The target is a bacterial PIN domain-containing protein.

Target sequence: MAIYFIDSSALVKRYISETGSAWVLELFDPTLNNEVFIAAITSVEIIAAITRRSRGGSISITDATITRNQFKRDLQKDYQIVEITENVINSGIVLSETYGLRGYDAIQLAVGRAVNSICIANGLPSITFVSADNELNAAVGSEGLMIENPNSHS

Starting binder sequence: MKIYKEITADELAELVKKYNGKISPKPADDDDDDDDDNYLLVELTDPDGNKFYYKIKRSKFREFLRDQIKEYLK

This is the structural model for those sequences.
Amino acid sequence: MAIYFIDSSALVKRYISETGSAWVLELFDPTLNNEVFIAAITSVEIIAAITRRSRGGSISITDATITRNQFKRDLQKDYQIVEITENVINSGIVLSETYGLRGYDAIQLAVGRAVNSICIANGLPSITFVSADNELNAAVGSEGLMIENPNSHS
Amino acid sequence: MKIYKEITADELAELVKKYNGKISPKPADDDDDDDDDNYLLVELTDPDGNKFYYKIKRSKFREFLRDQIKEYLK
């Protein structure tokens, strides 16, 4: 069993077939019993990504509906959802100042850091931060977190 | 043969504080079937190297994590 924090750039690969999708899907093998954390805002971003692909014509309306419904089911079962509290926002402000991250990426890193800190404080293994965003991953590495990039596994 | 005592989320939180130990959760190999609420096996090692063996339902382990994260981010 491993503990993952997955950002939007990586999680979208579970729902839209692209580079790294096969590797991302393997993280959810029920025999592995991995724990997966996402930031609450990621739920909106995955819905938006599916919807924009459908409006742009790259997936059908029917497939988009099926895929969005599957994601909504997964939100109830597969993900530990971390709320965006004032403490997360304050941490994101500092991280944006430190690394020049876009506000969204700073929030993702803030949440991932918090999950990692709680795991360590409770004697659990450190997490793996999963993201396909190279700029975010550089900051993740500078914060001392383990990183996996789905694009490296295609 | 190790005997794993079943615990709740609150009991796991208490044990972690009491022993200041490492938790090594892993899936139980003997979990039956398609039950959505499988057991995780938890081994605690105290600072003296003594090992203690617990099991927790995955739903209760997720409750434990949720409670710890909520308190931290409060």
């Amino acid at each position: 069993m491993a503990i993952y924090f997955i950002d939007s750039s990586a999680l979208v690969k579970r729902y839209i077939s692209e580079t790294g999708s096969a590797w991302v899907l393997e993280l959810f093998d029920p025999t592995l019993n991995n724990e997966v954390f996402i930031a609450a805002i990621t739920s909106v971003e995955i819905i938006a990504a599916i919807t924009r692909r459908s409006r742009g014509g790259s997936i059908s309306i029917t497939d988009a509906t099926i895929t969005r419904n599957q994601f909504k089911r997964d939100l109830q079962k597969d993900y530990q959802i971390v709320e965006i509290t004032e403490n997360v926002i304050n941490s994101g402000i500092v991280l944006s100042e430190t690394y020049g991250l876009r506000g969204y990426d700073a929030i993702q890193l803030a949440v991932g850091r918090a999950v990692n800190s709680i795991c360590i404080a409770n004697g659990l293994p450190s997490i793996t931060f999963v993201s396909a965003d190279n700029e975010l991953n550089a900051a993740v590495g500078s914060e001392g977190l383990m990183i996996e990039n789905p694009n490296s596994h295609s | 043969m190790k005997i794993y005592k079943e615990i709740t989320a609150d009991e796991l939180a208490e044990l972690v504080k009491k022993y200041n130990g490492k938790i090594s959760p892993k899936p139980a190999d003997d979990d039956d079937d398609d039950d959505d609420d499988n057991y995780l096996l938890v081994e605690l090692t105290d600072p003296d190297g003594n090992k203690f063996y617990y099991k927790i339902k995955r739903s209760k382990f997720r409750e434990f994590l949720r409670d710890q994260i909520k308190e931290y981010l409060k």

All structures and binding effects here are computed predictions, so experiments might show something different.

Q: Would you expect the binder mutations Lys22Met and Arg58Thr to destabilise the complex?

A: Yes, the complex is likely destabilised, and the parent sequence stays. Binder Lys22 only grazes target Gly123, while Arg58, on the binder's second helix, hydrogen-bonds to target Asn33 and Asn34 and forms a salt bridge with Glu35. Threonine may be too short for this polar patch, but the variant has no reliable modelled pose to confirm it.

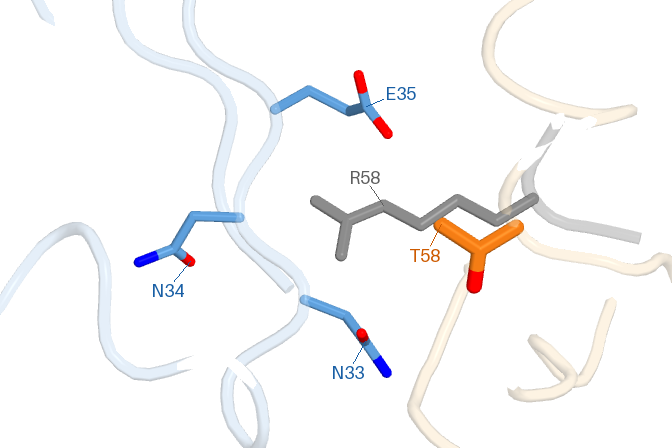
Arg58Thr beside target Asn33, Asn34 and Glu35, with the old side chain gray, the new one orange and target residues blue. Each close-up shows one of several predicted models, with close polar atoms joined by dashes; the description keeps to bonds found in a majority of the models.

Q: Is binding preserved in the Ala9Ser, Tyr72Phe variant?

A: Yes, predicted binding is essentially preserved, though neither mutation is kept. Binder position 9 makes no lasting contact either way. At position 72, on the second helix, both rings rest against target Ala114 and Ile118, suggesting that the hydroxyl adds little in this parent sequence.

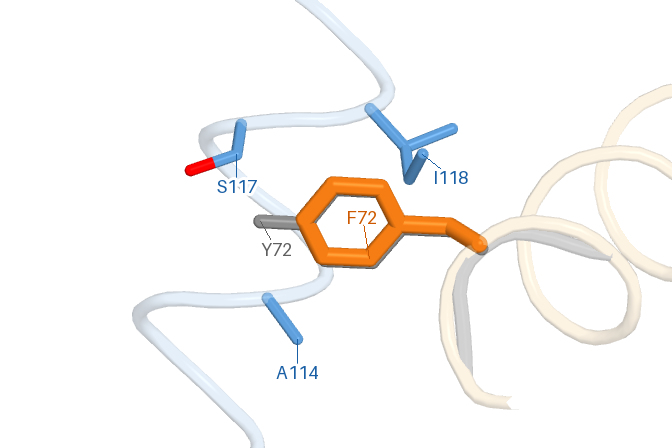
Tyr72Phe beside target Ala114, Ser117 and Ile118.

Q: Do Phe64Leu and Leu65Ile leave the binder's affinity intact?

A: No, predicted affinity drops, and both are discarded. In the parent's second helix, Phe64 lies against target Asn122 and Leu65 against target Phe37. The variant cannot be placed with confidence. Losing the ring, or branching the side chain next to the helical backbone, may spoil the fit.

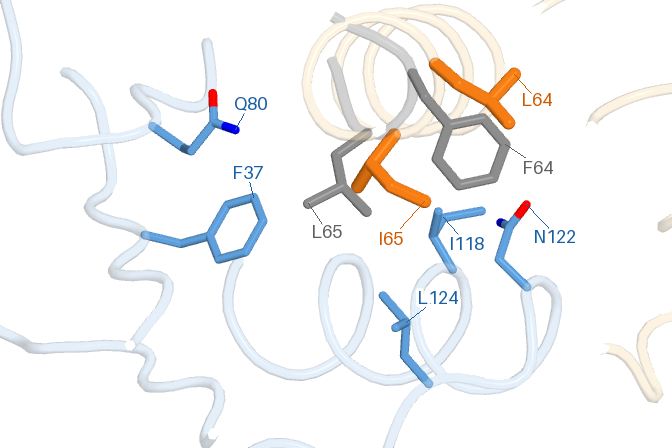
Phe64Leu and Leu65Ile near target Phe37, Asn122 and Leu124.

Q: What happens to binding with Arg58Trp, Phe61Tyr and Lys74Tyr?

A: It likely falls sharply, so the parent sequence stands. Binder Phe61 nestles among target Met1, Glu35 and Leu124, while the binder's terminal Lys74 just brushes target Asn87. An added hydroxyl at 61 or a bulky ring at 58 could crowd the interface, though no dependable pose shows this.

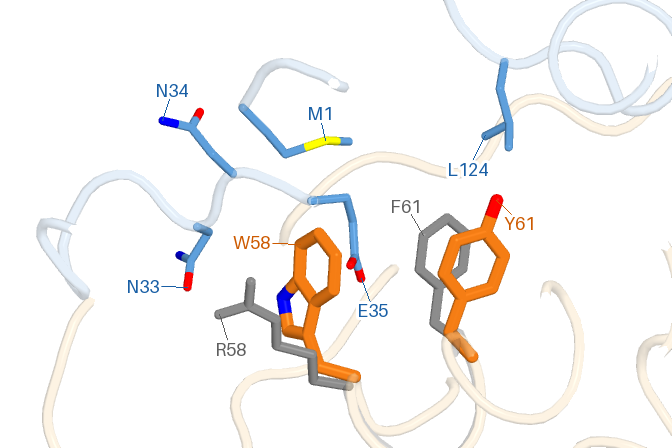
Arg58Trp and Phe61Tyr near target Met1, Asn33, Glu35 and Leu124.

Q: Would you expect Arg58His, Arg62Ser and Gln68Asn to destabilise the complex?

A: No, stability likely stays about the same, and the parent sequence is retained. Both binder arginines give up salt bridges to target Glu35, but His58 and Ser62 hydrogen-bond to it instead. The shorter binder Asn68 hardly reaches target Asn122. The replacement bonds, and new packing such as binder Ile69 against target Val82, may offset the losses.

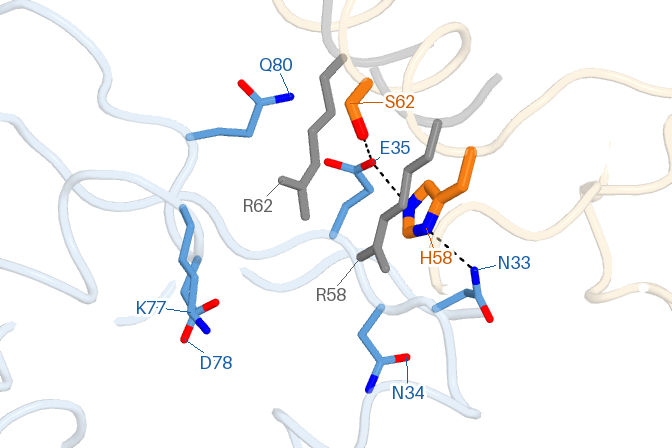
Arg58His and Arg62Ser near target Asn33, Glu35, Lys77 and Gln80.

Q: Is binding preserved in the Arg62Pro, Leu65Val variant?

A: No, predicted binding is greatly reduced, and the variant is dropped. No trustworthy pose emerges. Proline may distort the helix and cannot replace the side-chain bonds from binder Arg62 to target Glu35 and Lys77, while valine may fall short of target Phe37.

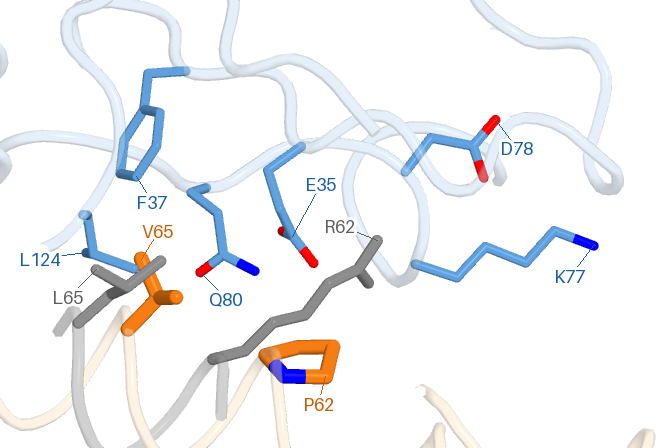
Arg62Pro and Leu65Val near target Glu35, Phe37, Lys77 and Gln80.

Q: Do Lys22Asn, Arg62His and Tyr72Leu leave affinity intact?

A: No, predicted affinity drops steeply, and none is kept. The binder loses an arginine that pairs with target Glu35 and a ring that covers target Ala114 and Ile118. Since the Ser62 variant is tolerated, lost charge alone seems an incomplete explanation, and the pose is too uncertain to say more.

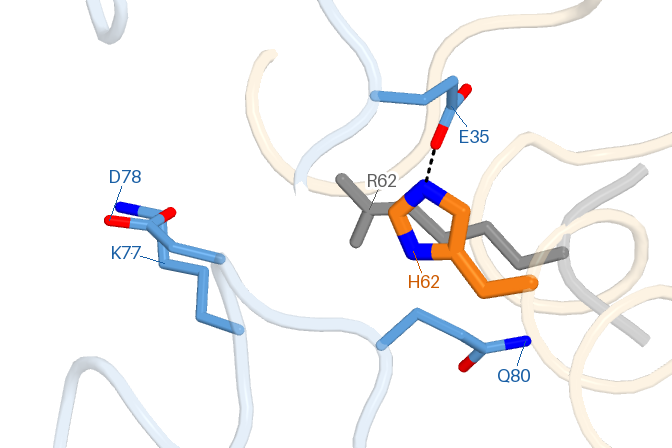
Arg62His beside target Glu35, Lys77 and Gln80.

Q: What happens to binding in the Ile23Ala, Tyr72Arg variant?

A: It likely goes down, leaving the parent sequence in place. Ile23, on the binder's first strand, pairs backbone to backbone with target Gly123 and leans on Leu124. Alanine offers less packing surface, and Arg72 brings charge to a hydrophobic patch. Either could matter, but the variant's placement is unresolved.

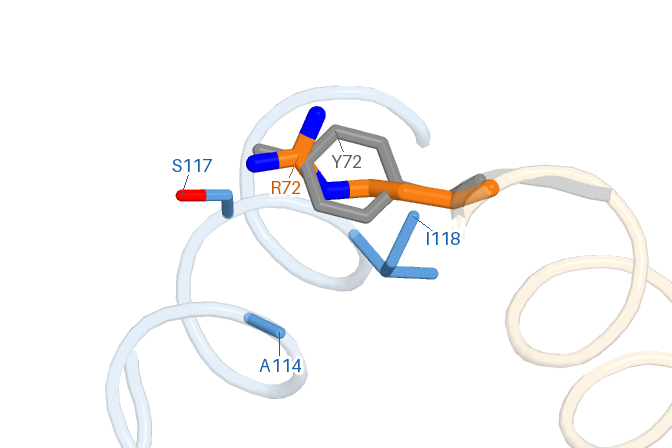
Tyr72Arg beside target Ala114, Ser117 and Ile118.

Q: Would you expect Ile23Val, Arg58Lys and Gln68Arg to destabilise the complex?

A: Yes, it is likely destabilised, and all three are set aside. Valine trims the side chain facing target Leu124, lysine has fewer hydrogen-bonding options near target Asn33, and arginine adds bulk and charge beside target Asn122. Without a reliable pose, these remain possible causes only.

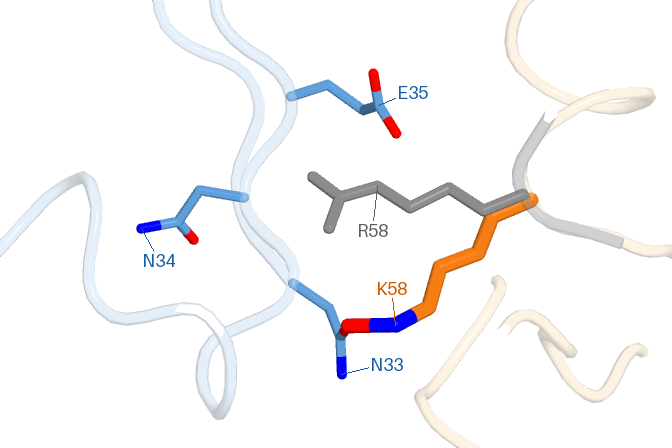
Arg58Lys beside target Asn33, Asn34 and Glu35.

Q: Is binding preserved in the Lys22Thr, Leu73Ser variant?

A: Yes, it is predicted to be essentially preserved, and the parent sequence is unchanged. Binder position 73 loses its packing against target Val88 and its backbone hydrogen bond to target Thr85. In possible compensation, binder Thr22 settles against target Gly123, and binder Leu40 against target Asn33.

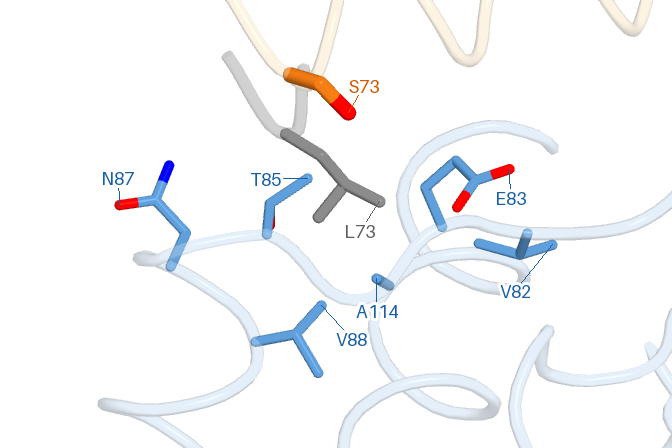
Leu73Ser near target Thr85, Asn87 and Val88.

Q: Do Arg58His and Leu65His leave affinity intact?

A: No, computed affinity drops a long way, and the pair is rejected. The variant has no convincing pose, but His58 has already appeared in a tolerated combination. Suspicion therefore leans toward His65, which puts a polar ring where leucine meets the hydrophobic target Phe37.

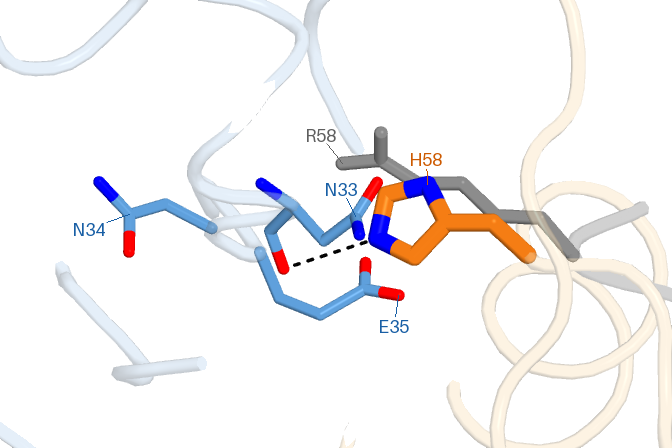
Arg58His beside target Asn33, Asn34 and Glu35.

Q: What happens to binding in the Asn38Pro, Ile69Leu variant?

A: It likely goes up greatly, and this variant becomes the parent sequence. Binder Ile69 touches target Phe37 and Ile118, whereas Leu69 also reaches target Val82, Ala114 and Val115. Nearby, binder Gln68 and Tyr72 gain hydrogen bonds to target Asn122 and Ser117, respectively, although binder Arg58 loses its salt bridge.

Leucine plausibly fits this hydrophobic patch better and suits the helix. Binder Pro38 makes no persistent contact but could stiffen its loop, so the credit cannot be assigned to either mutation alone.

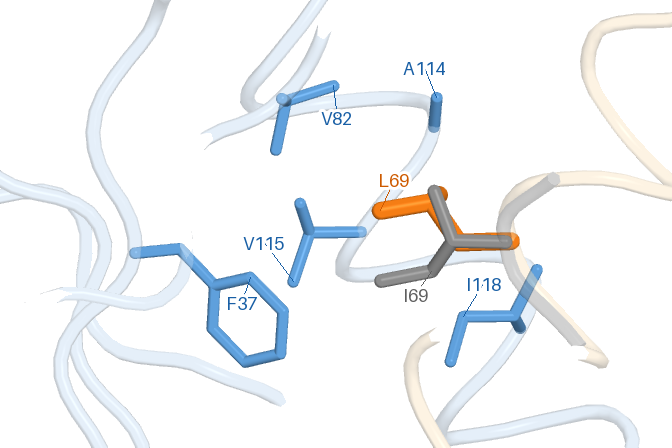
Ile69Leu among target Phe37, Val82, Ala114, Val115 and Ile118.

Q: Would you expect Arg58Lys and Tyr72Glu to destabilise the new parent's complex?

A: Yes, it is likely destabilised, and neither is adopted. Binder Lys58 keeps the hydrogen bond to target Asn33, and Glu72 the one to target Ser117. However, binder positions 69 and 72 both lose their packing against target Ala114, and Leu69 also leaves target Val82. A carboxylate seems a poor substitute for the ring here.

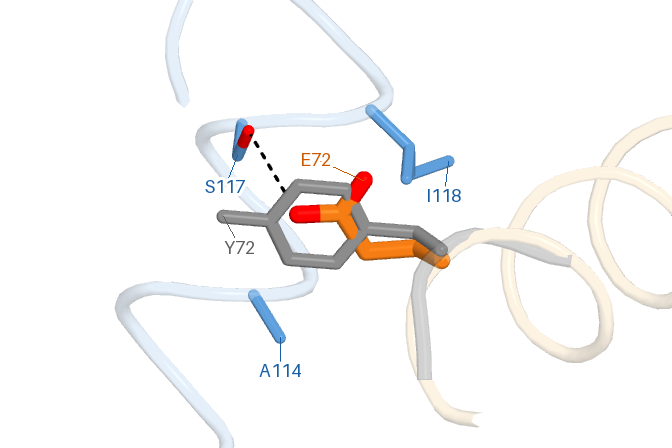
Tyr72Glu beside target Ala114, Ser117 and Ile118.

Q: Is binding preserved with Gly21Glu, Phe64Trp and Leu73Gly?

A: No, predicted binding is much reduced, so the parent sequence holds. Binder position 21 stays peripheral, and Trp64 still meets target Asn122. Gly73 forfeits the packing that leucine now makes against target Asn87, Val88 and Ala114, along with the backbone bond to Thr85. Binder Gln68 also loses its hydrogen bond to target Asn122. Glycine may fray the helix end, and tryptophan may disturb its neighbours.

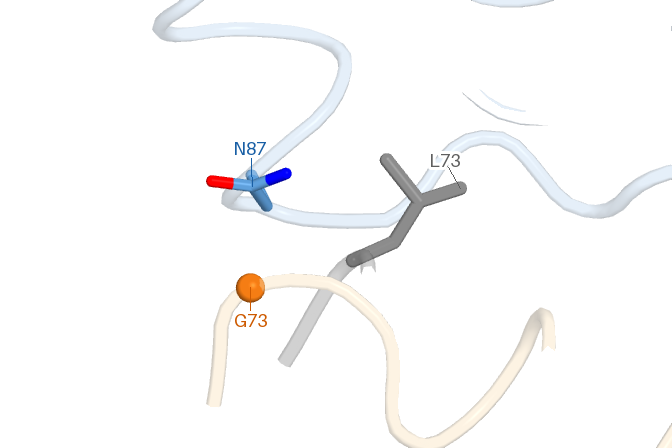
Leu73Gly near target Asn87, with the old binder superimposed on the new pose.

Q: Do Phe64Tyr and Leu65Tyr leave affinity intact?

A: No, predicted affinity drops sharply, and both are discarded. Binder Tyr64 gains a hydrogen bond to the backbone of target Asn122, and Tyr65 one to target Glu35. Meanwhile, binder Val16, Arg62 and Gln68 lose contacts with target Asn122, Lys77 and Ile118, respectively. This exchange does not readily explain so large a fall, though burying hydroxyls can be costly.

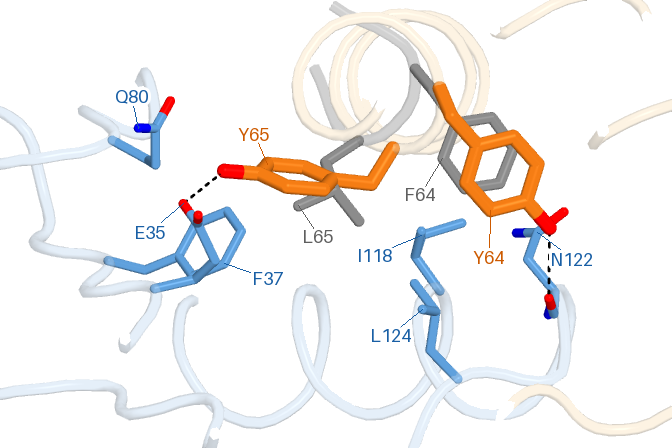
Phe64Tyr and Leu65Tyr near target Glu35, Phe37, Gln80 and Asn122.

Q: What happens to binding with Ile23Leu, Leu40Ile and Lys74Gln?

A: It likely goes up, and all three enter the parent sequence. Binder Leu23 keeps the backbone pairing with target Gly123 and the packing against Leu124. Ile40, on the binder's second strand, trades a glancing touch on target Asn33 for packing against target Met1, which binder Pro27 also reaches. Binder Gln74 hydrogen-bonds through its backbone to target Asn87, which lysine only skims. These gains may outweigh the lost contact between binder Leu69 and target Val82.

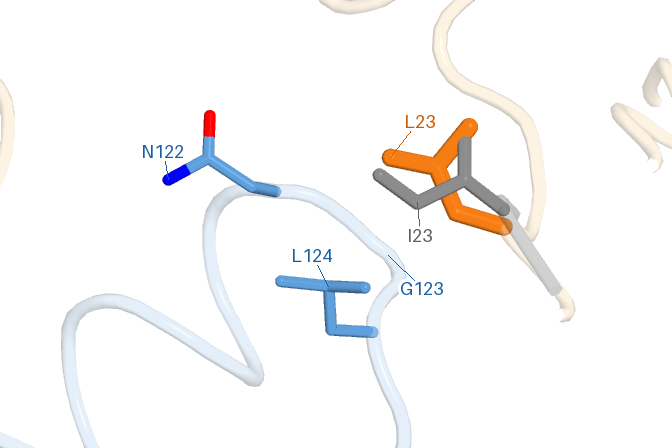
Ile23Leu beside target Asn122, Gly123 and Leu124.

The best design carries Ile23Leu, Asn38Pro, Leu40Ile, Ile69Leu and Lys74Gln. It has a confidently modelled interface and is predicted to bind far better than the start.

Final binder sequence: MKIYKEITADELAELVKKYNGKLSPKPADDDDDDDDDPYILVELTDPDGNKFYYKIKRSKFREFLRDQLKEYLQ

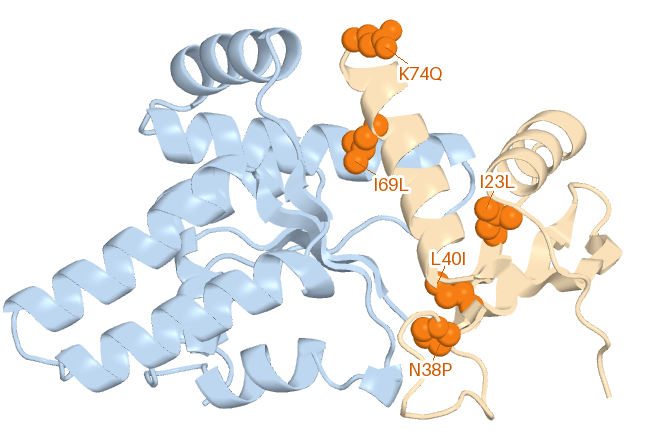
The final complex, with the target pale blue, the binder pale orange and side chains that differ from the start as orange spheres.

The predictions favor a binder helix with a closely fitted hydrophobic face: leucines at 65 and 69 against target Phe37, with Leu69 also reaching target Ala114, Val115 and Ile118. Around them, the binder does best with phenylalanines at 61 and 64, an aromatic ring at 72 and Gln68 bonding to target Asn122. Binder Leu73 covers target Val88, although a serine variant is tolerated in the starting background.

Binder positions 58 and 62 suit hydrogen-bonding side chains facing target Asn33 and Glu35, with salt bridges apparently optional. On the binder's strands, Leu23 holds target Gly123 and Leu124, while Pro25, Pro27 and Ile40 gather around target Met1.

Because the mutations come in groups, the warnings are tentative. The predictions disfavor replacing binder Leu65, Phe61 or Phe64, shrinking position 23, charging position 72, and putting proline or glycine into the contact helix.